Antibody substitutions against a phage gp6-like head-tail connector protein

The target is a phage gp6-like head-tail connector protein from Microbulbifer: MIFDLALVKKQLIVDHSEEDEYIQSLCIAAEQAFNNYCSRTLFATDADLSGAPENAVLLTESIQLGAMVLVGSWYENREGGRKLPMPTRLLWDPYRWLNV

The starting antibody Fv, numbered sequentially along each chain, is: VH: EVQLVESGPALVKPTQTLTLTCSFSGFSLSTDDNGVSWIRQPPGKALEWLALILNVGPGDYITYSSSLKTRLTISKDTSKSQVVLTMTNMDPVDTATYYCARAVISEPVLQILLDLWGRGTLVTVSS VL: QPVLTQPPSASGTPGQRVTISCSGSSSIFGRFYLSWYQQVPGTAPKLLIYGNSNRPSGVPDRFSGSKSATSASLAISGLQSEDEADYYCAAFDTGRVPSWVFGGGTKLTVL

All structures and outcomes here are predictions from a model, and none has been checked by experiment.

What happens when the first round combines heavy-chain V56R and Q111W with light-chain R31M? Predicted binding is weaker. In the starting design, V56 sits against target V69 and P87, Q111 grazes target L90, and R31 hydrogen-bonds to the backbone of target P94. The variant cannot be placed reliably. Crowding by the larger side chains or loss of the hydrogen bond could be responsible.

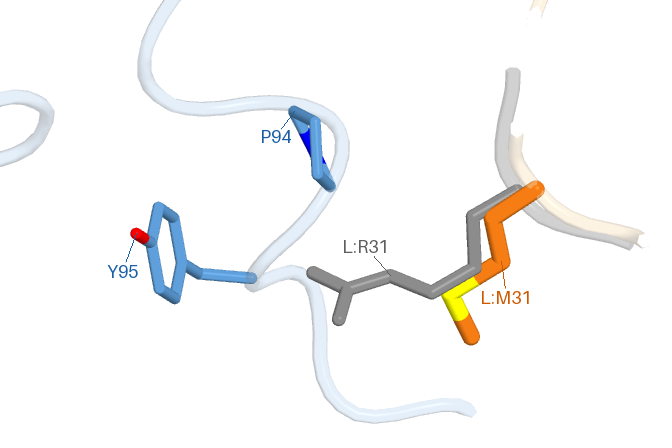
Light-chain R31M, laid onto the earlier pose near target P94 and Y95, with the old side chain gray, the new one orange and target residues blue. Only one of the repeated predictions is pictured each time, with dashes for its possible hydrogen bonds; the text counts only contacts that most of the models share.

How does heavy-chain E107F fare alone? It is predicted to impair binding. The CDR-H3 glutamate lies against target M86, and with phenylalanine the model finds no dependable arrangement. An aromatic ring might seem a good partner for methionine, but target R89 is also nearby and may favor an acidic neighbor.

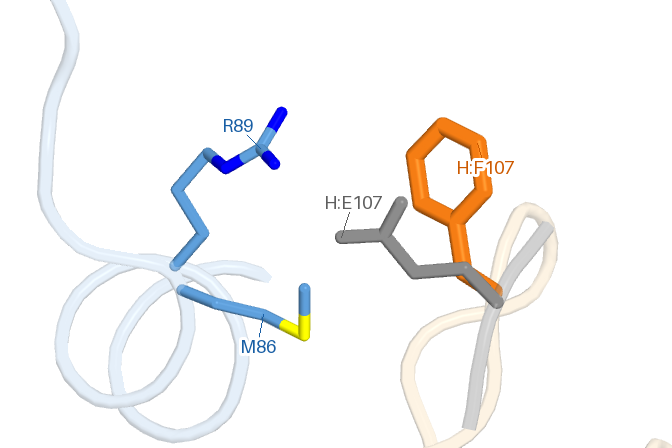
Heavy-chain E107F with target M86 and R89.

What about light-chain F92Y, G95L and R96G, all in CDR-L3? Predicted binding is stronger, and this variant becomes the incumbent. Y92 reaches target L90, which the phenylalanine did not steadily contact, and L95 rests on target P94 and Y95. The backbone hydrogen bonds to target S62 and Y95 pass from the old G95 to the new G96, while position 96 switches its backbone partner from target E61 to S62. Heavy-chain L54 also meets target P87. Together, the substitutions seem to add hydrophobic contact while preserving the loop's anchoring.

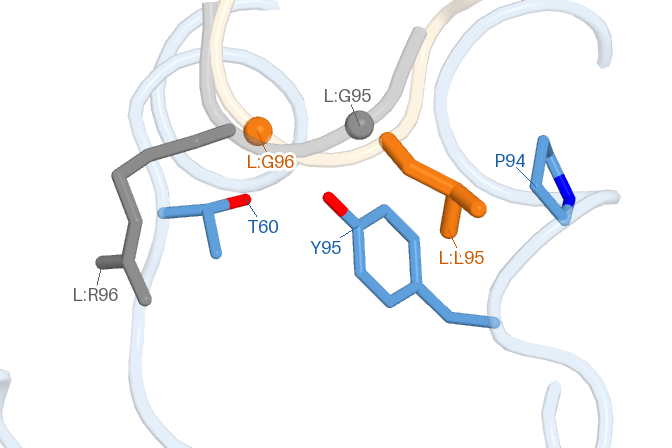
Light-chain R96G and G95L with target T60, P94 and Y95.

Does light-chain R31K, which keeps the positive charge, make a difference? It is predicted to improve binding and is carried forward. Like arginine, this CDR-L1 lysine touches target P94 and hydrogen-bonds to its backbone. The arginine also lay close to the positively charged target R40, whereas the lysine here does not, so reduced repulsion is a tentative explanation.

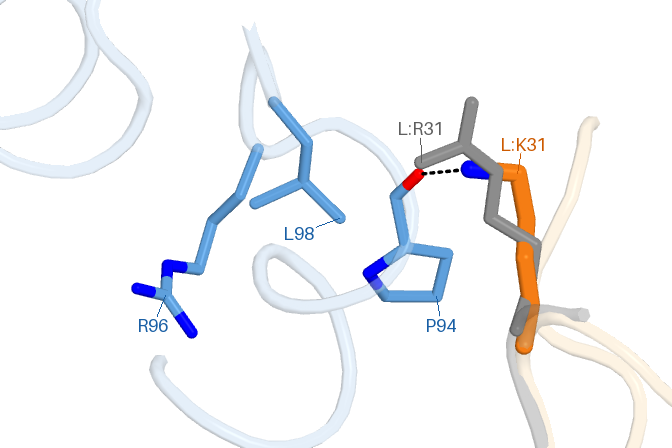
Light-chain R31K with target P94, R96 and L98.

What follows from heavy-chain D33N and G59F with light-chain N54K? Predicted binding is about the same, so the incumbent stays. Position 33 keeps its contact with target M86, and light-chain position 54 makes no lasting contact either way. In CDR-H2, G59 only brushed target Q11, while F59 spreads across target Q11, L12, G72 and E76. The added contact brings this combination no evident gain.

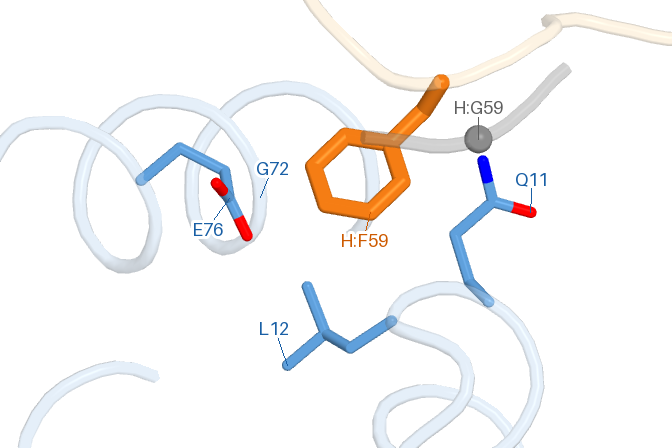
Heavy-chain G59F with target Q11, L12, G72 and E76.

How does heavy-chain V56T compare with the incumbent? The model sees essentially no change in binding, and the substitution is set aside. Threonine is branched like valine, is similar in size and meets the same target residues, V69 and P87. The site appears to tolerate a hydroxyl when the shape is preserved.

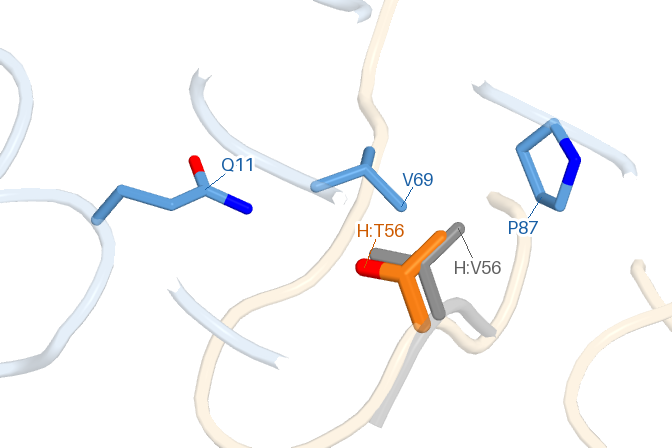
Heavy-chain V56T with target Q11, V69 and P87.

What is the effect of heavy-chain L110I with light-chain K31T and L95E? The variant is far less likely to bind, by the model. In the incumbent, L110 lies against target R89 and L90, K31 bonds to the backbone of target P94, and L95 covers target P94 and Y95. No reliable complex emerges after the changes. Placing a charge on a nonpolar patch and shortening the lysine are plausible costs, though neither can be separated from the altered branching at 110.

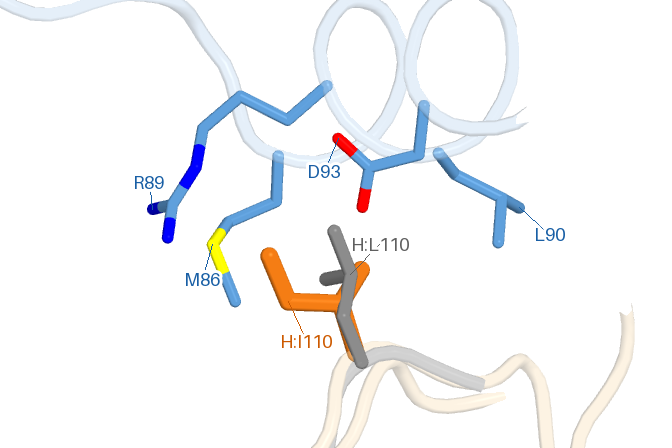
Heavy-chain L110I with target M86, R89, L90 and D93.

What if heavy-chain G59F is paired with heavy-chain I112L? Predicted binding hardly moves, and the incumbent remains. F59 gains contact with target Q11, L12 and G72, but heavy-chain P58 loses G72, and L112 only skims target L90, where isoleucine sat firmly. The gains and losses may cancel.

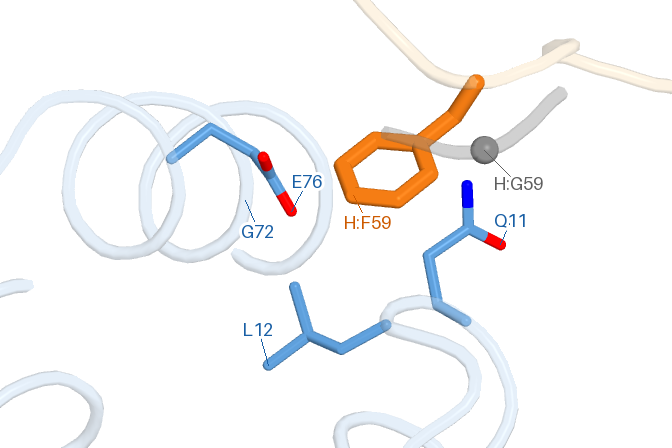
Heavy-chain G59F with target Q11, L12 and G72.

How do heavy-chain L110A and light-chain T94V fare together? They are predicted to impair binding. A110 still touches target R89 and L90. T94 had hydrogen bonds to target S62 and the backbone of L90, and rested on L91, whereas V94 meets target P94 instead. The antibody shifts: heavy-chain V56 reaches target L65, P58 trades target G72 and E76 for Q11 and M68, and E107 loses a salt bridge with target R89. Removing the threonine hydroxyl or trimming the leucine may loosen the original fit.

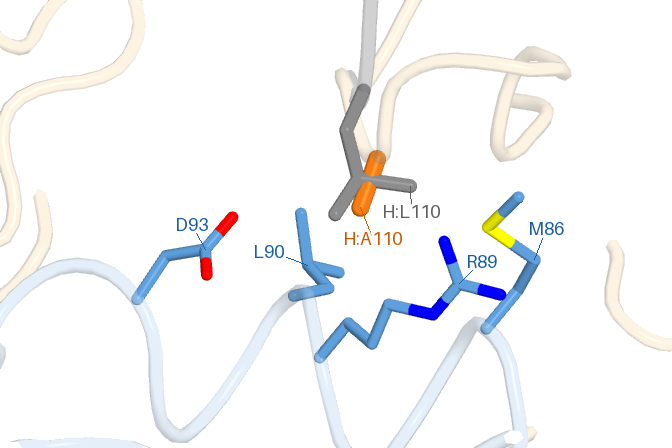
Heavy-chain L110A with target M86, R89, L90 and D93.

What about heavy-chain E107N with light-chain F32K and T94S? Predicted binding is much weaker, and the model cannot settle on a placement. Asparagine lacks the charge for E107's salt bridge to target R89. Lysine replaces a ring that lay on target P94, and serine keeps T94's hydroxyl but drops a methyl group near target L91. Any of these could contribute.

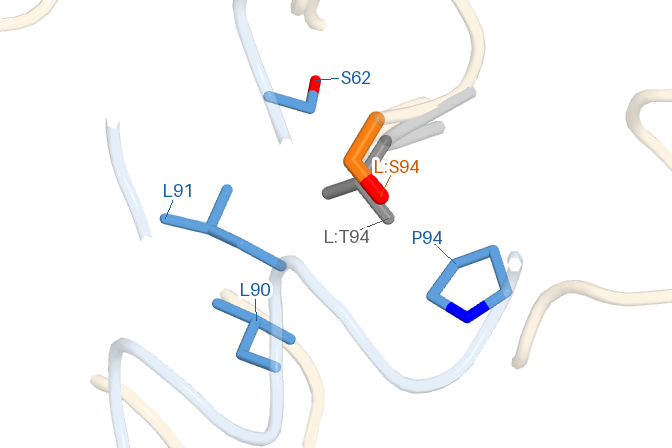
Light-chain T94S with target S62, L90, L91 and P94.

What comes of heavy-chain P58N and I112Y with light-chain G96S? This set is predicted to impair binding severely. Beforehand, P58 lies against target G72 and E76, I112 meets target L90, and G96 makes backbone hydrogen bonds to target S62 and Y95. The variant's position is too uncertain to read new contacts. Replacing proline and glycine can reshape loops, and tyrosine may be too bulky at 112, but the cause is unresolved.

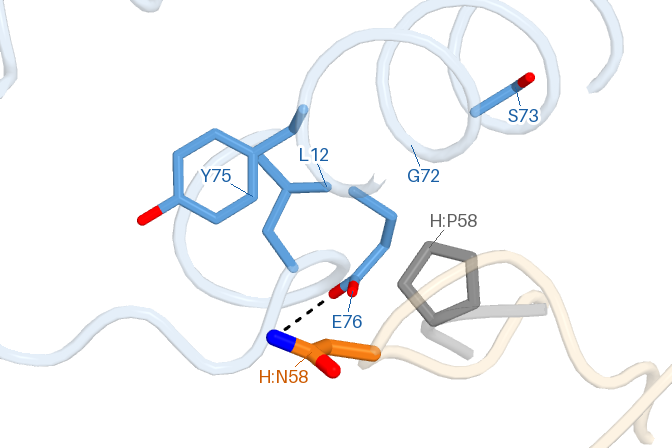
Heavy-chain P58N with target L12, G72, S73, Y75 and E76.

Does light-chain F32L alone change anything? The variant is less likely to bind, by the model. Both side chains touch target P94, so the contact partner does not explain the difference. Aromatic faces often stack well against proline rings, and leucine may be a poorer match.

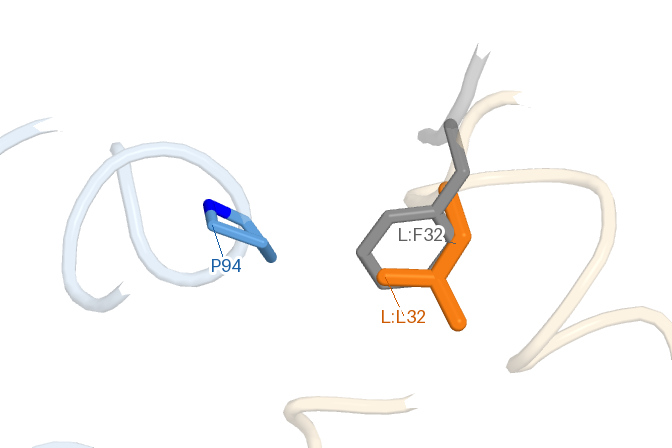
Light-chain F32L with target P94.

What happens when heavy-chain D33N and G59F are joined by light-chain I28T? Predicted binding stays roughly level, and none of them is kept. N33 retains target M86, and neither residue at 28 steadily reaches the target. F59 again covers target Q11, L12, G72 and E76, while heavy-chain P58 loses G72. The ring may partly be taking over its neighbor's surface.

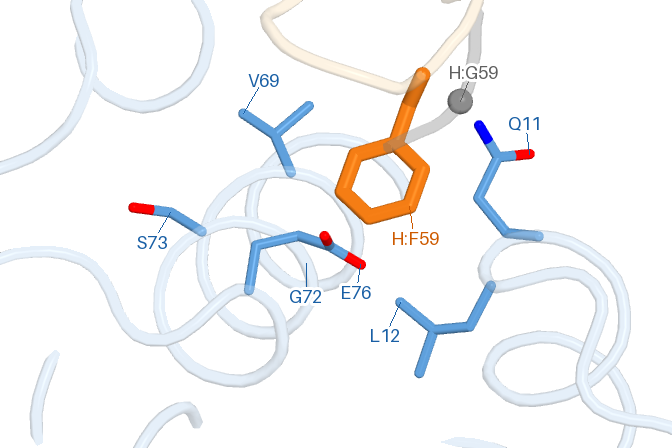
Heavy-chain G59F with target Q11, L12, V69, G72, S73 and E76.

How does the pair of heavy-chain V56I and L110Y perform? It is far less likely to bind, by the model, which gives no trustworthy placement. Both substitutions enlarge residues already in contact, V56 with target V69 and P87, and L110 with target R89 and L90. One or both sites may lack room for the extra bulk.

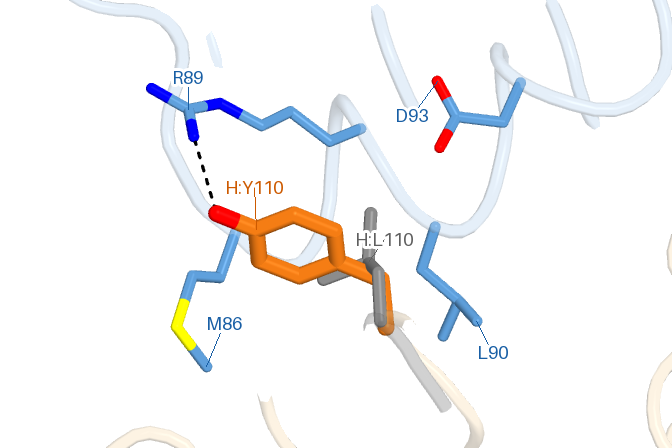
Heavy-chain L110Y with target M86, R89, L90 and D93.

What results from heavy-chain D33N and V56T with light-chain S99Q? They are predicted to improve binding, and all three enter the incumbent. N33 still meets target M86, T56 still meets target V69 and P87, and position 99 has no steady contact before or after. Heavy-chain E107 even loses its salt bridge to target R89. The contacts do not explain the gain, and although S99Q is the only newly tried substitution, it is never tested alone.

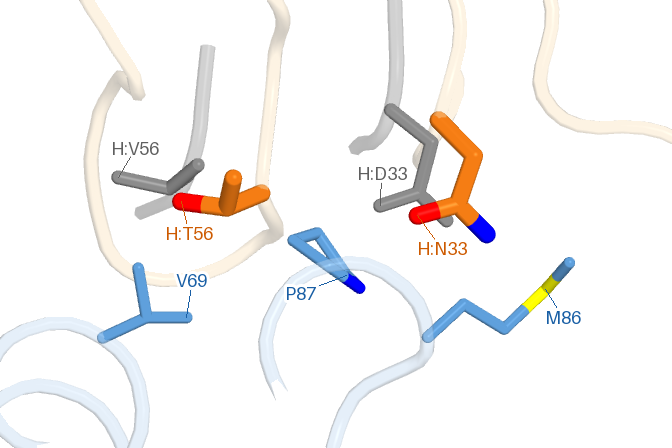
Heavy-chain V56T and D33N with target V69, M86 and P87.

What does heavy-chain G59F do in this background, alongside light-chain Y33K? Predicted binding is stronger, and both are carried forward. Where glycine made no steady contact, F59 now lies against target Q11, L65, M68 and V69, a more hydrophobic patch than in earlier rounds. Position 33 of the light chain stays out of steady contact. Heavy-chain P58 trades target E76 for V69, I105 gains target L90, and E107 regains its salt bridge. Meanwhile, heavy-chain Y61 loses target L91, and light-chain K31 loses its hydrogen bond to target P94. The ring's new setting may explain the improvement, but Y33K could contribute indirectly.

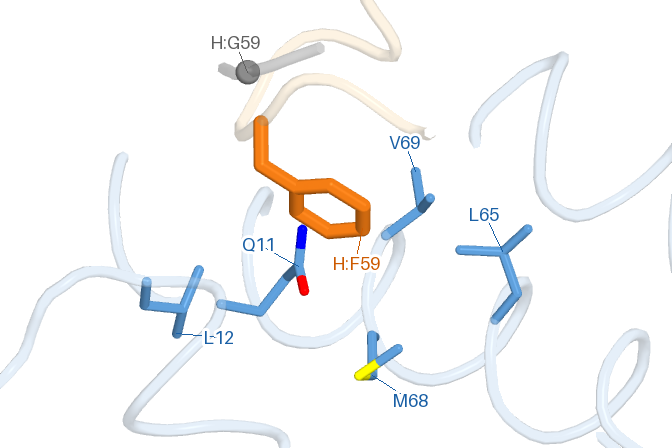
Heavy-chain G59F with target Q11, L12, L65, M68 and V69.

What about heavy-chain I105F with light-chain T94L and G96N? Predicted binding is much weaker. F105 keeps target M86, P87 and L90, and N96 keeps glycine's backbone bonds. L94 retains the bond to target S62 but loses the one to Y95, and moves from target L91 to L90 and P94. Heavy-chain L110 and light-chain Y92 both lose target L90. The larger side chains may disturb the fit around that leucine, outweighing new contacts with target D93, made by L110 and through a salt bridge from light-chain K33.

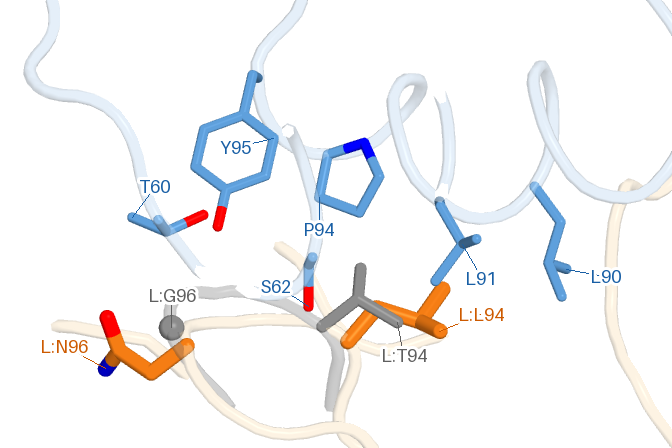
Light-chain T94L and G96N with target T60, S62, L90, L91, P94 and Y95.

How do heavy-chain P58S and F59M fare with light-chain K31R? The model predicts little change in binding, so the incumbent stands. S58 hydrogen-bonds to the backbone of target V69, keeps G72 and adds S73. M59 holds target Q11, M68 and V69 but loses L65, while heavy-chain Y61 regains target L91. R31 bonds to the backbones of target P94 and R96 and touches L98. Here both lysine and arginine lie near target R40, so lysine's earlier advantage may depend on context.

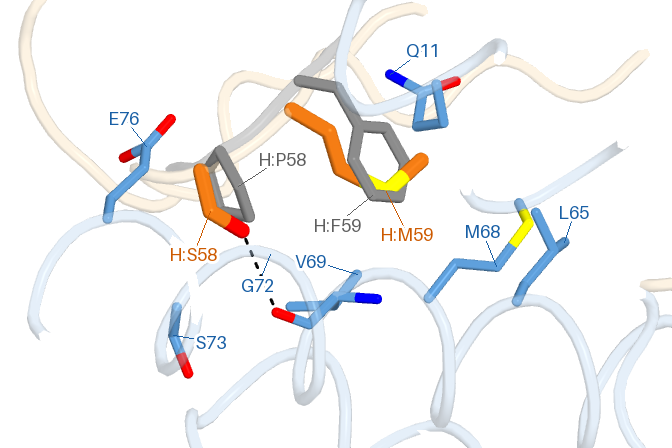
Heavy-chain F59M and P58S with target Q11, L65, M68, V69, G72, S73 and E76.

The best design overall carries heavy-chain D33N, V56T and G59F, and light-chain R31K, Y33K, F92Y, G95L, R96G and S99Q. Its predicted binding is much stronger than that of the starting design, with moderate confidence in the modelled interface. Its sequence is: VH: EVQLVESGPALVKPTQTLTLTCSFSGFSLSTDNNGVSWIRQPPGKALEWLALILNTGPFDYITYSSSLKTRLTISKDTSKSQVVLTMTNMDPVDTATYYCARAVISEPVLQILLDLWGRGTLVTVSS VL: QPVLTQPPSASGTPGQRVTISCSGSSSIFGKFKLSWYQQVPGTAPKLLIYGNSNRPSGVPDRFSGSKSATSASLAISGLQSEDEADYYCAAYDTLGVPQWVFGGGTKLTVL

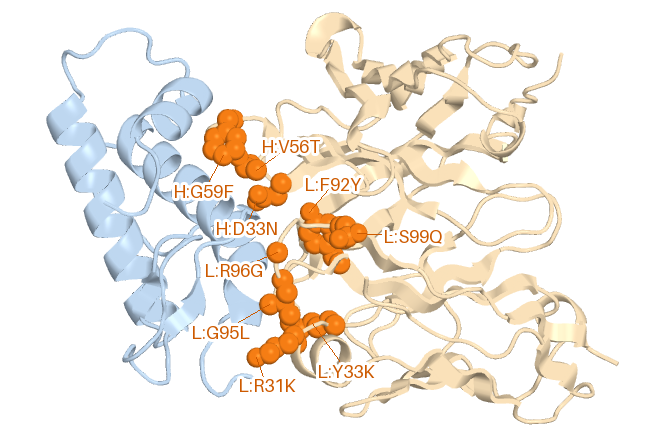
The final complex, with the target pale blue, the antibody pale orange and side chains that differ from the start shown as orange spheres.

What does this target want from a binder? The predictions favor close, largely hydrophobic contact with its helices. Heavy-chain I105, L110 and I112 gather around target M86, P87 and L90, joined at L90 by light-chain Y92, while an acidic residue at heavy-chain 107 can pair with target R89. Compact valine or threonine suits heavy-chain 56, against target V69 and P87. A large nonpolar residue at heavy-chain 59 appears useful when it reaches target M68 and V69.

On the light chain, the predictions favor an aromatic ring at 32 and leucine at 95 against target P94, with a long basic side chain at 31, where lysine does at least as well as arginine. Threonine at 94 and glycine at 96 support the backbone hydrogen bonds to target S62 and Y95.

The model disfavors phenylalanine at heavy-chain 107 and leucine at light-chain 32, each tested alone. Evidence from combined substitutions also argues, less directly, against extra bulk at heavy-chain 56, 105, 110 and 112, a charge at light-chain 95, and replacing light-chain T94 or G96.